Scientist: What surface does this nanobody cover on its target, a bacterial DUF1476 domain-containing protein?

The target sequence is MTTFDEREQGFERKFAHDQELEFKATARRNRLLGEWAAGLMGLATAEEYARAVVKSDFEQPGDEDVLRKVFEDLKGAGVSTTEGEVRMKMAELLAQAREQIKSE

The starting nanobody is QVQLVESGGGLVQVGGSLRLSCVVSGSIDFPNNIGWYRQAPGKRREMVADILVSGVTSYAGSVKGRFTISRDNAKKTSYLQMNNVKPEDTGVYYCRLYARDGYWGQGTQVTVSS

Computed backbone of the complex, before any changes:
Amino acid sequence: MTTFDEREQGFERKFAHDQELEFKATARRNRLLGEWAAGLMGLATAEEYARAVVKSDFEQPGDEDVLRKVFEDLKGAGVSTTEGEVRMKMAELLAQAREQIKSE
Amino acid sequence: QVQLVESGGGLVQVGGSLRLSCVVSGSIDFPNNIGWYRQAPGKRREMVADILVSGVTSYAGSVKGRFTISRDNAKKTSYLQMNNVKPEDTGVYYCRLYARDGYWGQGTQVTVSS
Repeated sequence: MTTFDEREQGFERKFAHDQELEFKATARRNRLLGEWAAGLMGLATAEEYARAVVKSDFEQPGDEDVLRKVFEDLKGAGVSTTEGEVRMKMAELLAQAREQIKSE
Repeated sequence: QVQLVESGGGLVQVGGSLRLSCVVSGSIDFPNNIGWYRQAPGKRREMVADILVSGVTSYAGSVKGRFTISRDNAKKTSYLQMNNVKPEDTGVYYCRLYARDGYWGQGTQVTVSS
């Protein structure tokens, strides 16, 4: 009888699907964060910066590494901000990214 | 009281190489993001390359693969290595320090001759 196997496979497919959505949400959050930061810094190449932020998270996963790099760059441009404000923005953009993915 | 001084400009033949330097001095809370811009006669000043505090670099499409921006924070210096130069690279090259007030160097002339 395969009823247990079917339910277990359903859990595994849902778990894998949820992980895929979170991976997509994190990558999109990082792109949105990069675009937001590039705008504050007045960069002519906002898309390139956003891609760099996404790429850096792939190479060294972790929200704290992304936060630190973006915060350093914002400070490097003389943008008035704090680490806490950037962290709050990352949370806001993650929620936004999740909603955007749901509506696609 | 922040001063940026570019150097290393001059005459270079098509296909050649040239290295520009920008030294930052004065009362500023370094490091800052640094950019290189250029202006050809009759054209607007355009971005060439940026290097941020994190080390992230970006390039204008017209120079990607040929130019390399770098920095030495201990010397408060940025470098622009220009390889395989083309006639359209001719212009005055300016270094920019990104800060609240923003600062520019005086420029250094690069002339590419065939």

Colleague: It lies across two helical stretches and an adjoining loop. Numbering sequentially along each chain, without an antibody scheme, the target offers Leu43, Tyr49 and Ala52 for nonpolar packing, flanked by Thr45, Glu48, Lys69, Glu72, Asp73 and Gly76. The binder's CDR2 loop covers most of this, while CDR1 reaches Asp73 and Gly76. Every structure and outcome here is computed, and no binding has been measured. Each mutant is compared with the parent, the best design so far.

Scientist: Is there any binding benefit from p.Pro31Asn + p.Asn32Tyr + p.Asn33Leu in the binder's CDR1?

Colleague: Yes, a predicted benefit, so this becomes the parent. Asn31 still only grazes target Gly76, but Tyr32 rests against it. Leu33 trades a hydrogen bond to the target's Asp73 backbone for packing against Leu43 and Ala77. The binder shifts, and its Asp50 and Ser58 now bond to the target's Ala44 backbone. Added nonpolar contact may help, though no single mutation can take the credit.

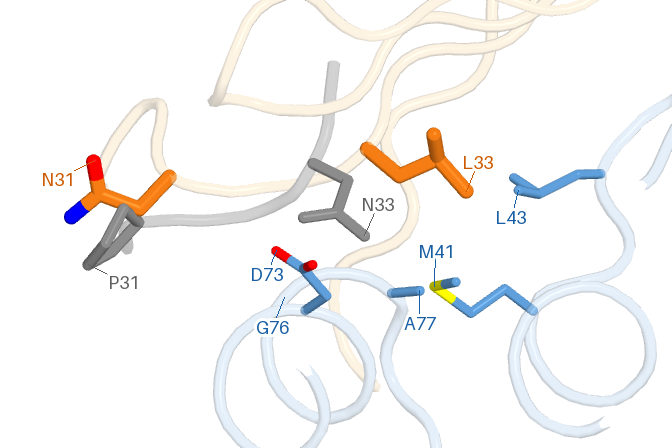
Mutations p.Asn33Leu + p.Pro31Asn near target Leu43, Asp73, Gly76 and Ala77, with old side chains gray, new ones orange and target residues blue. Each close-up shows one of several predicted models, with close polar atoms joined by dashes; a bond that most other predictions lack is treated as absent in the text.

Scientist: Tell me what p.Tyr32Asn + p.Leu33Asn + p.Tyr98Phe does to affinity.

Colleague: It lowers predicted affinity sharply, leaving no reliable binding arrangement. The CDR1 side chains that lay against target Gly76, Leu43 and Ala77 turn small and polar, while CDR3's Tyr98, beside target Ala77, loses its hydroxyl. Their effects can't be separated.

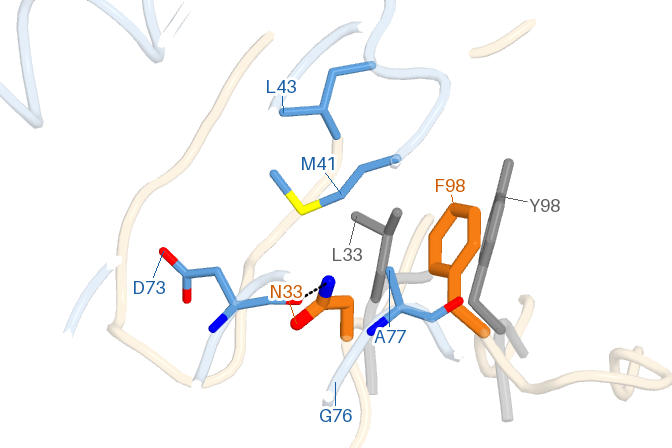
Mutations p.Leu33Asn + p.Tyr98Phe near target Leu43, Asp73 and Ala77.

Scientist: Does p.Asn31Leu + p.Leu33Pro + p.Ser58Glu impair binding?

Colleague: Yes, severely: the model can't place the binder with confidence. Leu33 shared a backbone hydrogen bond with target Gly76, and proline has no amide hydrogen to donate. Glu58 in CDR2 would also bring negative charge near target Glu48. Either might contribute.

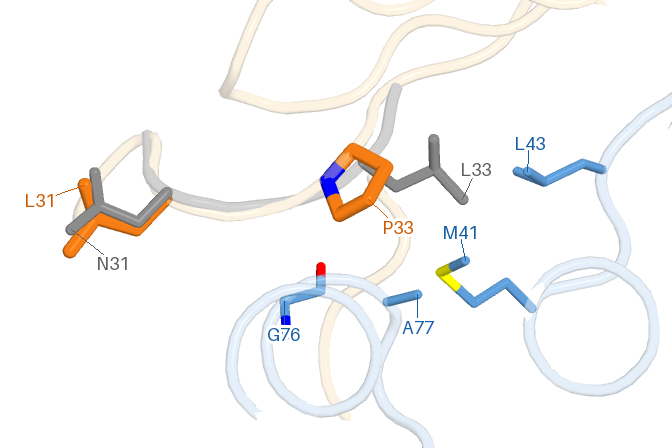
Mutations p.Leu33Pro + p.Asn31Leu on the parent's pose, near target Leu43 and Gly76.

Scientist: Is p.Tyr32Thr + p.Asp50Tyr + p.Arg100Asn harmful or helpful to the complex?

Colleague: Very harmful in the prediction, with no dependable pose. Binder Arg100 hardly reached the target. The likelier costs are losing Tyr32's ring against target Gly76 and putting a bulky ring where Asp50 bonded to the target's Ala44 backbone.

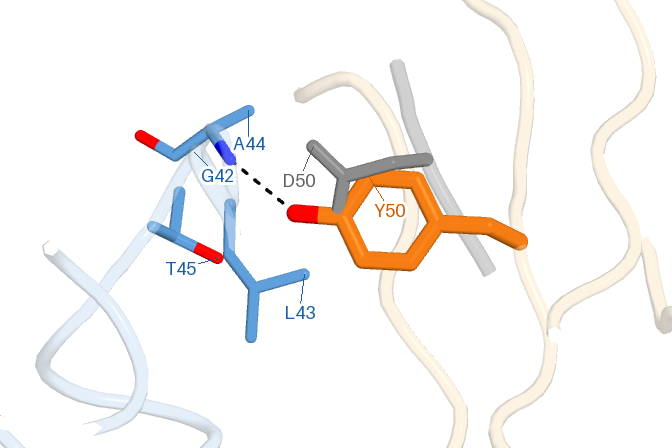
Mutation p.Asp50Tyr near target Leu43, Ala44 and Thr45.

Scientist: Any benefit from p.Asn31His + p.Ser58Asp + p.Tyr59Trp?

Colleague: None. It's a major predicted liability, and the docking becomes uncertain. Binder positions 31 and 59 were peripheral, whereas Ser58 bonded to the target's Ala44 backbone and touched Thr45. An acid there may again sit poorly near target Glu48.

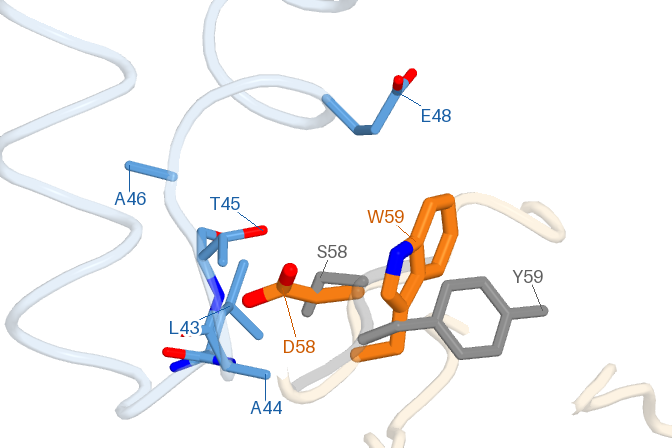
Mutations p.Ser58Asp + p.Tyr59Trp on the parent's pose, near target Ala44, Thr45 and Glu48.

Scientist: What does p.Ser58Gln + p.Tyr98Ile do to affinity?

Colleague: Predicted affinity falls steeply, and no convincing complex forms. Glutamine may be too long to reproduce serine's bond to target Ala44. Isoleucine removes the ring that met target Ala77, and could disturb this position's backbone bond to Gly78.

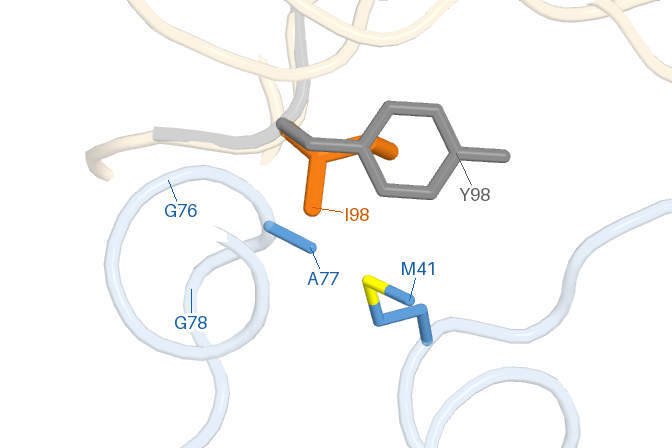
Mutation p.Tyr98Ile on the parent's pose, near target Ala77 and Gly78.

Scientist: Does p.Asp50Val + p.Ser58Trp impair binding?

Colleague: Yes, predicted binding is badly impaired, with no trustworthy pose. Both original side chains could hydrogen-bond to the target's Ala44 backbone. Valine's cannot, and tryptophan may be too large for the space beside that loop.

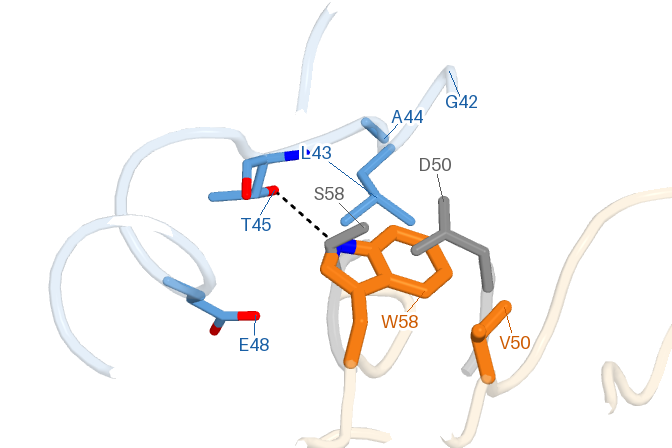
Mutations p.Ser58Trp + p.Asp50Val near target Leu43, Ala44 and Thr45.

Scientist: Is p.Leu33Asn + p.Ser58Leu harmful or helpful?

Colleague: Helpful, the model predicts, and both carry forward. Asn33 recovers its bond to the target's Asp73 backbone. Leu58 gives up serine's bond to Ala44 and nestles against target Leu43, Glu48 and Tyr49, plausibly shielding nonpolar surface. As the binder shifts, its Met47 meets target Thr45, and its Leu52 and Val53 regain target Asp73 and Glu72. Binder Asp50 and Tyr98 draw back.

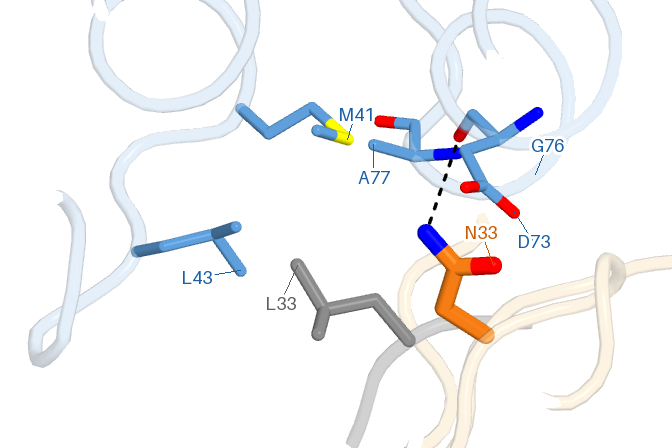
Mutation p.Leu33Asn near target Leu43, Asp73 and Gly76.

Scientist: Any benefit from p.Asp50Tyr + p.Ser54Tyr + p.Tyr59Phe, all in CDR2?

Colleague: None; it's a large predicted liability, without a credible pose. Binder positions 50 and 59 had little contact, but Ser54 touched target Lys69 and bonded to Asp73 through both backbone and side chain. Tyrosine probably can't keep that close geometry.

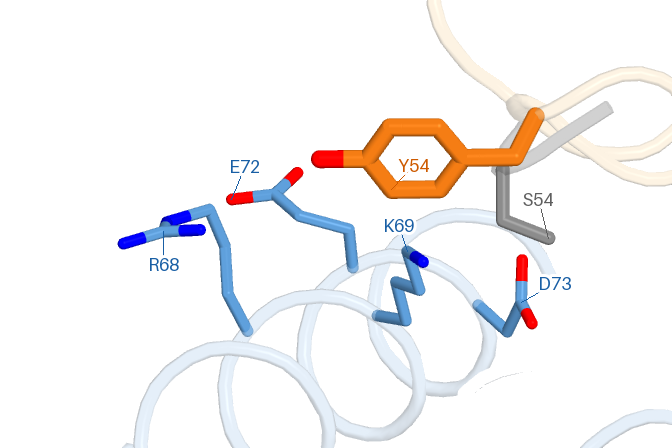
Mutation p.Ser54Tyr near target Lys69, Glu72 and Asp73.

Scientist: Tell me what p.Tyr32Asn + p.Leu58Ser does to affinity.

Colleague: It lowers it greatly in the prediction, and the binder has no clear placement. Serine is too small to replace leucine's packing against target Leu43, Glu48 and Tyr49. The ring on target Gly76 disappears too, so this pair alone can't tell us which loss matters.

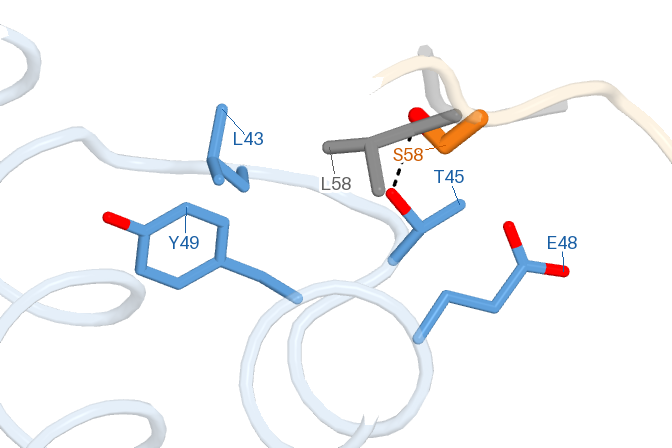
Mutation p.Leu58Ser near target Leu43, Glu48 and Tyr49.

Scientist: Does p.Asn33Ser + p.Leu52Asp impair binding?

Colleague: Yes, heavily, with no firm complex predicted. Binder Leu52 lay against target Tyr49 and Asp73, so aspartate would put like charges together and remove nonpolar packing. Ser33 may also be too short to reach the target's Asp73 backbone.

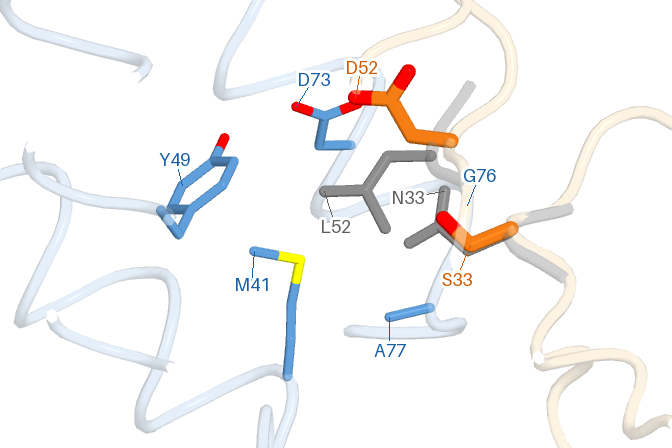
Mutations p.Asn33Ser + p.Leu52Asp on the parent's pose, near target Tyr49, Asp73 and Gly76.

Scientist: Is p.Tyr32Ser + p.Leu52Tyr harmful or helpful?

Colleague: Predicted to be very harmful; the pose is no longer reliable. Tyrosine offers nonpolar surface, but its rigid ring may not fit leucine's place by target Tyr49 and Asp73. Ser32 meanwhile removes the ring beside target Gly76.

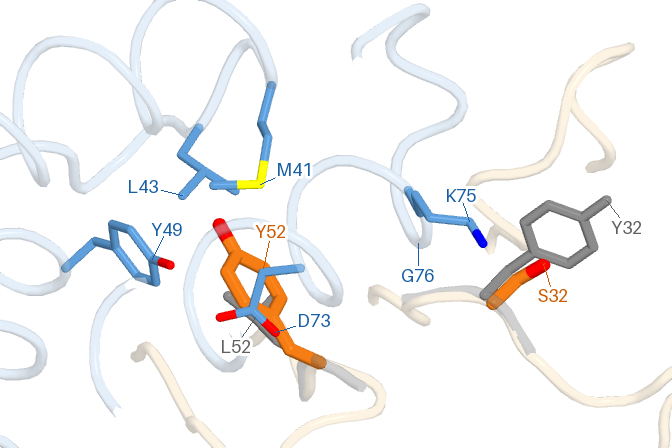
Mutations p.Leu52Tyr + p.Tyr32Ser on the parent's pose, near target Tyr49, Asp73 and Gly76.

Scientist: Any benefit from p.Asp50Met + p.Val53Tyr?

Colleague: No, it's a serious predicted liability, with no settled docking. Binder Asp50 only brushed target Leu43, while Val53 sat against target Glu72. A large ring might crowd that helix, although methionine could also contribute.

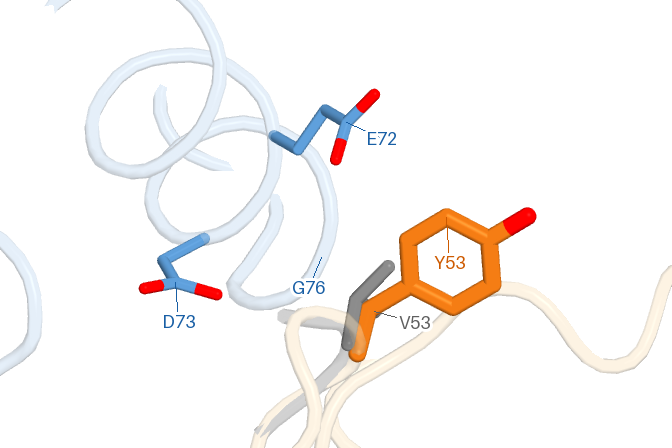
Mutation p.Val53Tyr near target Glu72, Asp73 and Gly76.

Scientist: What does p.Asn31Asp + p.Leu52Arg + p.Ser54Val do to affinity?

Colleague: Predicted affinity drops a long way, and no dependable pose remains. Arginine could in principle pair with target Asp73, but it replaces compact packing against Tyr49 with a long, charged chain. Val54 also lacks the hydroxyl that bonded to Asp73. Position 31 was marginal.

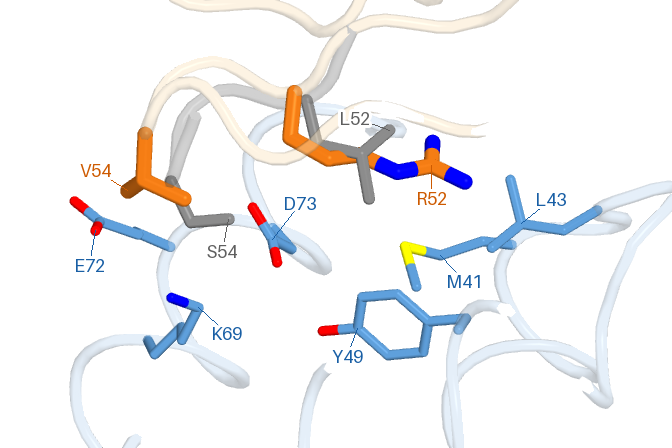
Mutations p.Leu52Arg + p.Ser54Val on the parent's pose, near target Tyr49, Lys69 and Asp73.

Scientist: Does p.Tyr32Asn + p.Val56Ile impair binding?

Colleague: No, it improves predicted binding and becomes the parent. Ile56 in CDR2 keeps valine's partners, target Tyr49 and Ala52, and its extra carbon may fill the space better, though the mutation isn't isolated. Asn32 only skims target Gly76, so the ring is dispensable here. That suggests losing Leu58 was the main problem in p.Tyr32Asn + p.Leu58Ser.

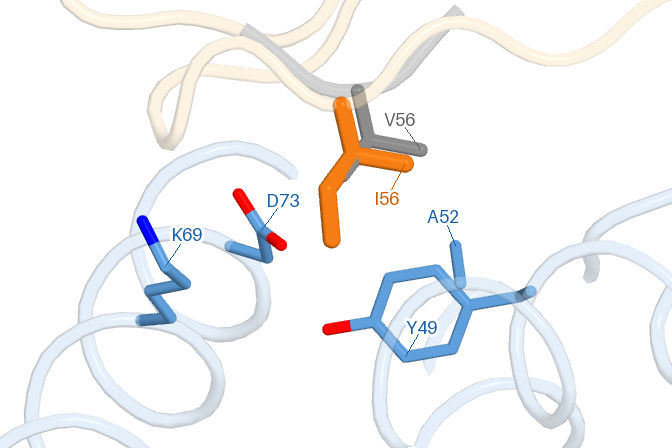
Mutation p.Val56Ile near target Tyr49 and Ala52.

Scientist: Is p.Ile56Leu + p.Tyr98Ser harmful or helpful?

Colleague: Harmful in the prediction, though the complex holds. Leu56 still meets target Tyr49 and Ala52, and Ser98, like the tyrosine, scarcely reaches target Gly76 and Ala77. The contacts don't explain the decline.

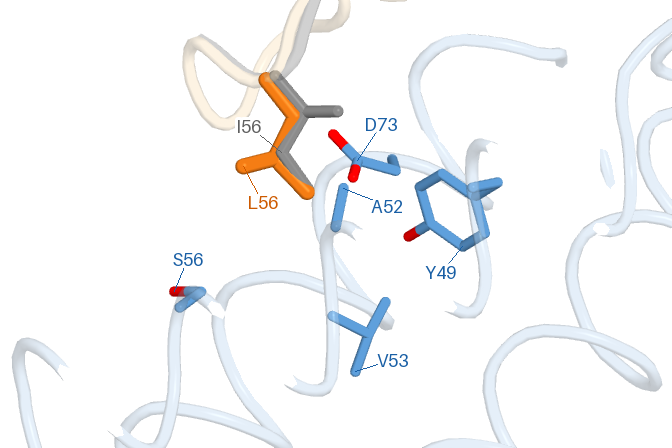
Mutation p.Ile56Leu near target Tyr49 and Ala52.

Scientist: Any benefit from p.Ile56Phe + p.Leu58Ile + p.Tyr59Gly?

Colleague: None; it's a large predicted liability. Phe56 extends its reach to the target's Val53, Ser56 and Lys69, and Gly59 gains a backbone bond to target Glu48. But Ile58 loses target Leu43, and binder Met47 leaves target Ala44 and Thr45. The new contacts apparently don't compensate for releasing that loop.

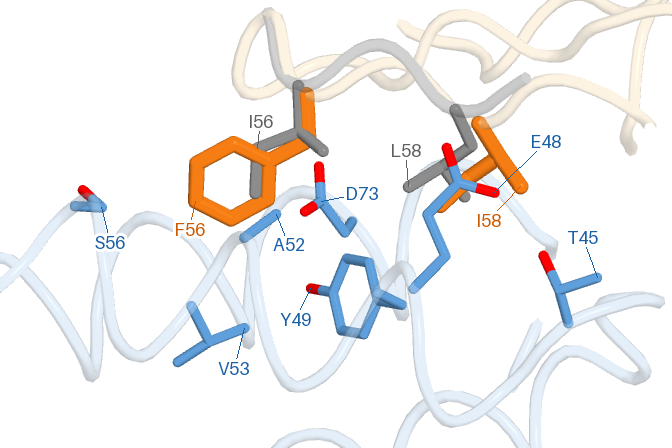
Mutations p.Ile56Phe + p.Leu58Ile near target Glu48, Tyr49, Ala52 and Val53.

Scientist: Tell me what p.Asn32Ser + p.Leu52Lys + p.Tyr98Lys does to affinity.

Colleague: It lowers predicted affinity drastically, leaving the placement uncertain. Binder positions 32 and 98 made only glancing contact, so suspicion falls on Lys52, which puts a charge where leucine packed against target Leu43, Tyr49 and Asp73.

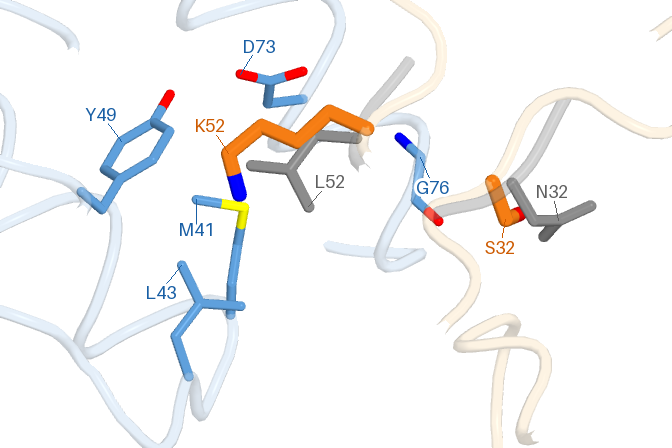
Mutations p.Leu52Lys + p.Asn32Ser on the parent's pose, near target Leu43, Tyr49 and Asp73.

Scientist: Which design comes out best overall?

Colleague: The parent made by p.Tyr32Asn + p.Val56Ile, whose sequence is QVQLVESGGGLVQVGGSLRLSCVVSGSIDFNNNIGWYRQAPGKRREMVADILVSGITLYAGSVKGRFTISRDNAKKTSYLQMNNVKPEDTGVYYCRLYARDGYWGQGTQVTVSS

It is predicted to bind far better than the start, with a confidently modelled interface. Positions 32 and 33 have reverted, so the net change is p.Pro31Asn + p.Val56Ile + p.Ser58Leu.

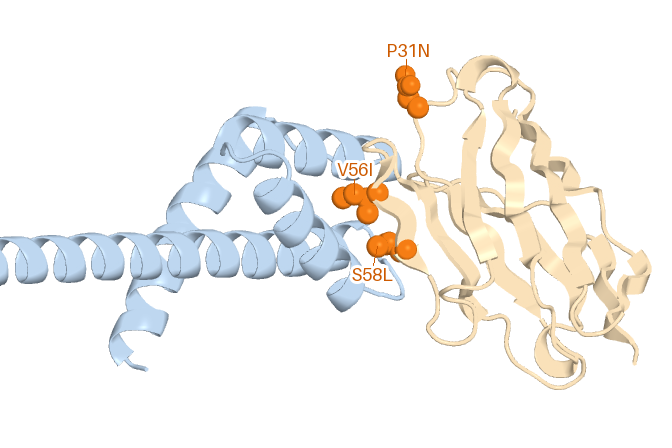
The final complex, with the target pale blue, the binder pale orange and side chains that differ from the start as orange spheres.

Scientist: So what does this target want from a binder?

Colleague: The predictions favor medium-sized aliphatic side chains around target Tyr49: binder Leu52 and Leu58, which also meet target Leu43, and Ile56, which meets target Ala52. Around target Asp73 they favor compact hydrogen-bonding partners: binder Asn33, Ser54 and the backbone of Val53, with Asn33 also bonding to target Gly76. From the framework, Met47 covers target Ala44 and Thr45, and Lys64 forms a salt bridge with target Glu48, though neither was varied.

They disfavor mutants with charge at binder position 52, acids at 58, proline at 33, or aromatic rings at 50, 52 to 54, 56 or 58. Those substitutions all came alongside others, so each warning is an inference. Overall, the model favors a snug nonpolar fit beside small polar anchors over added bulk.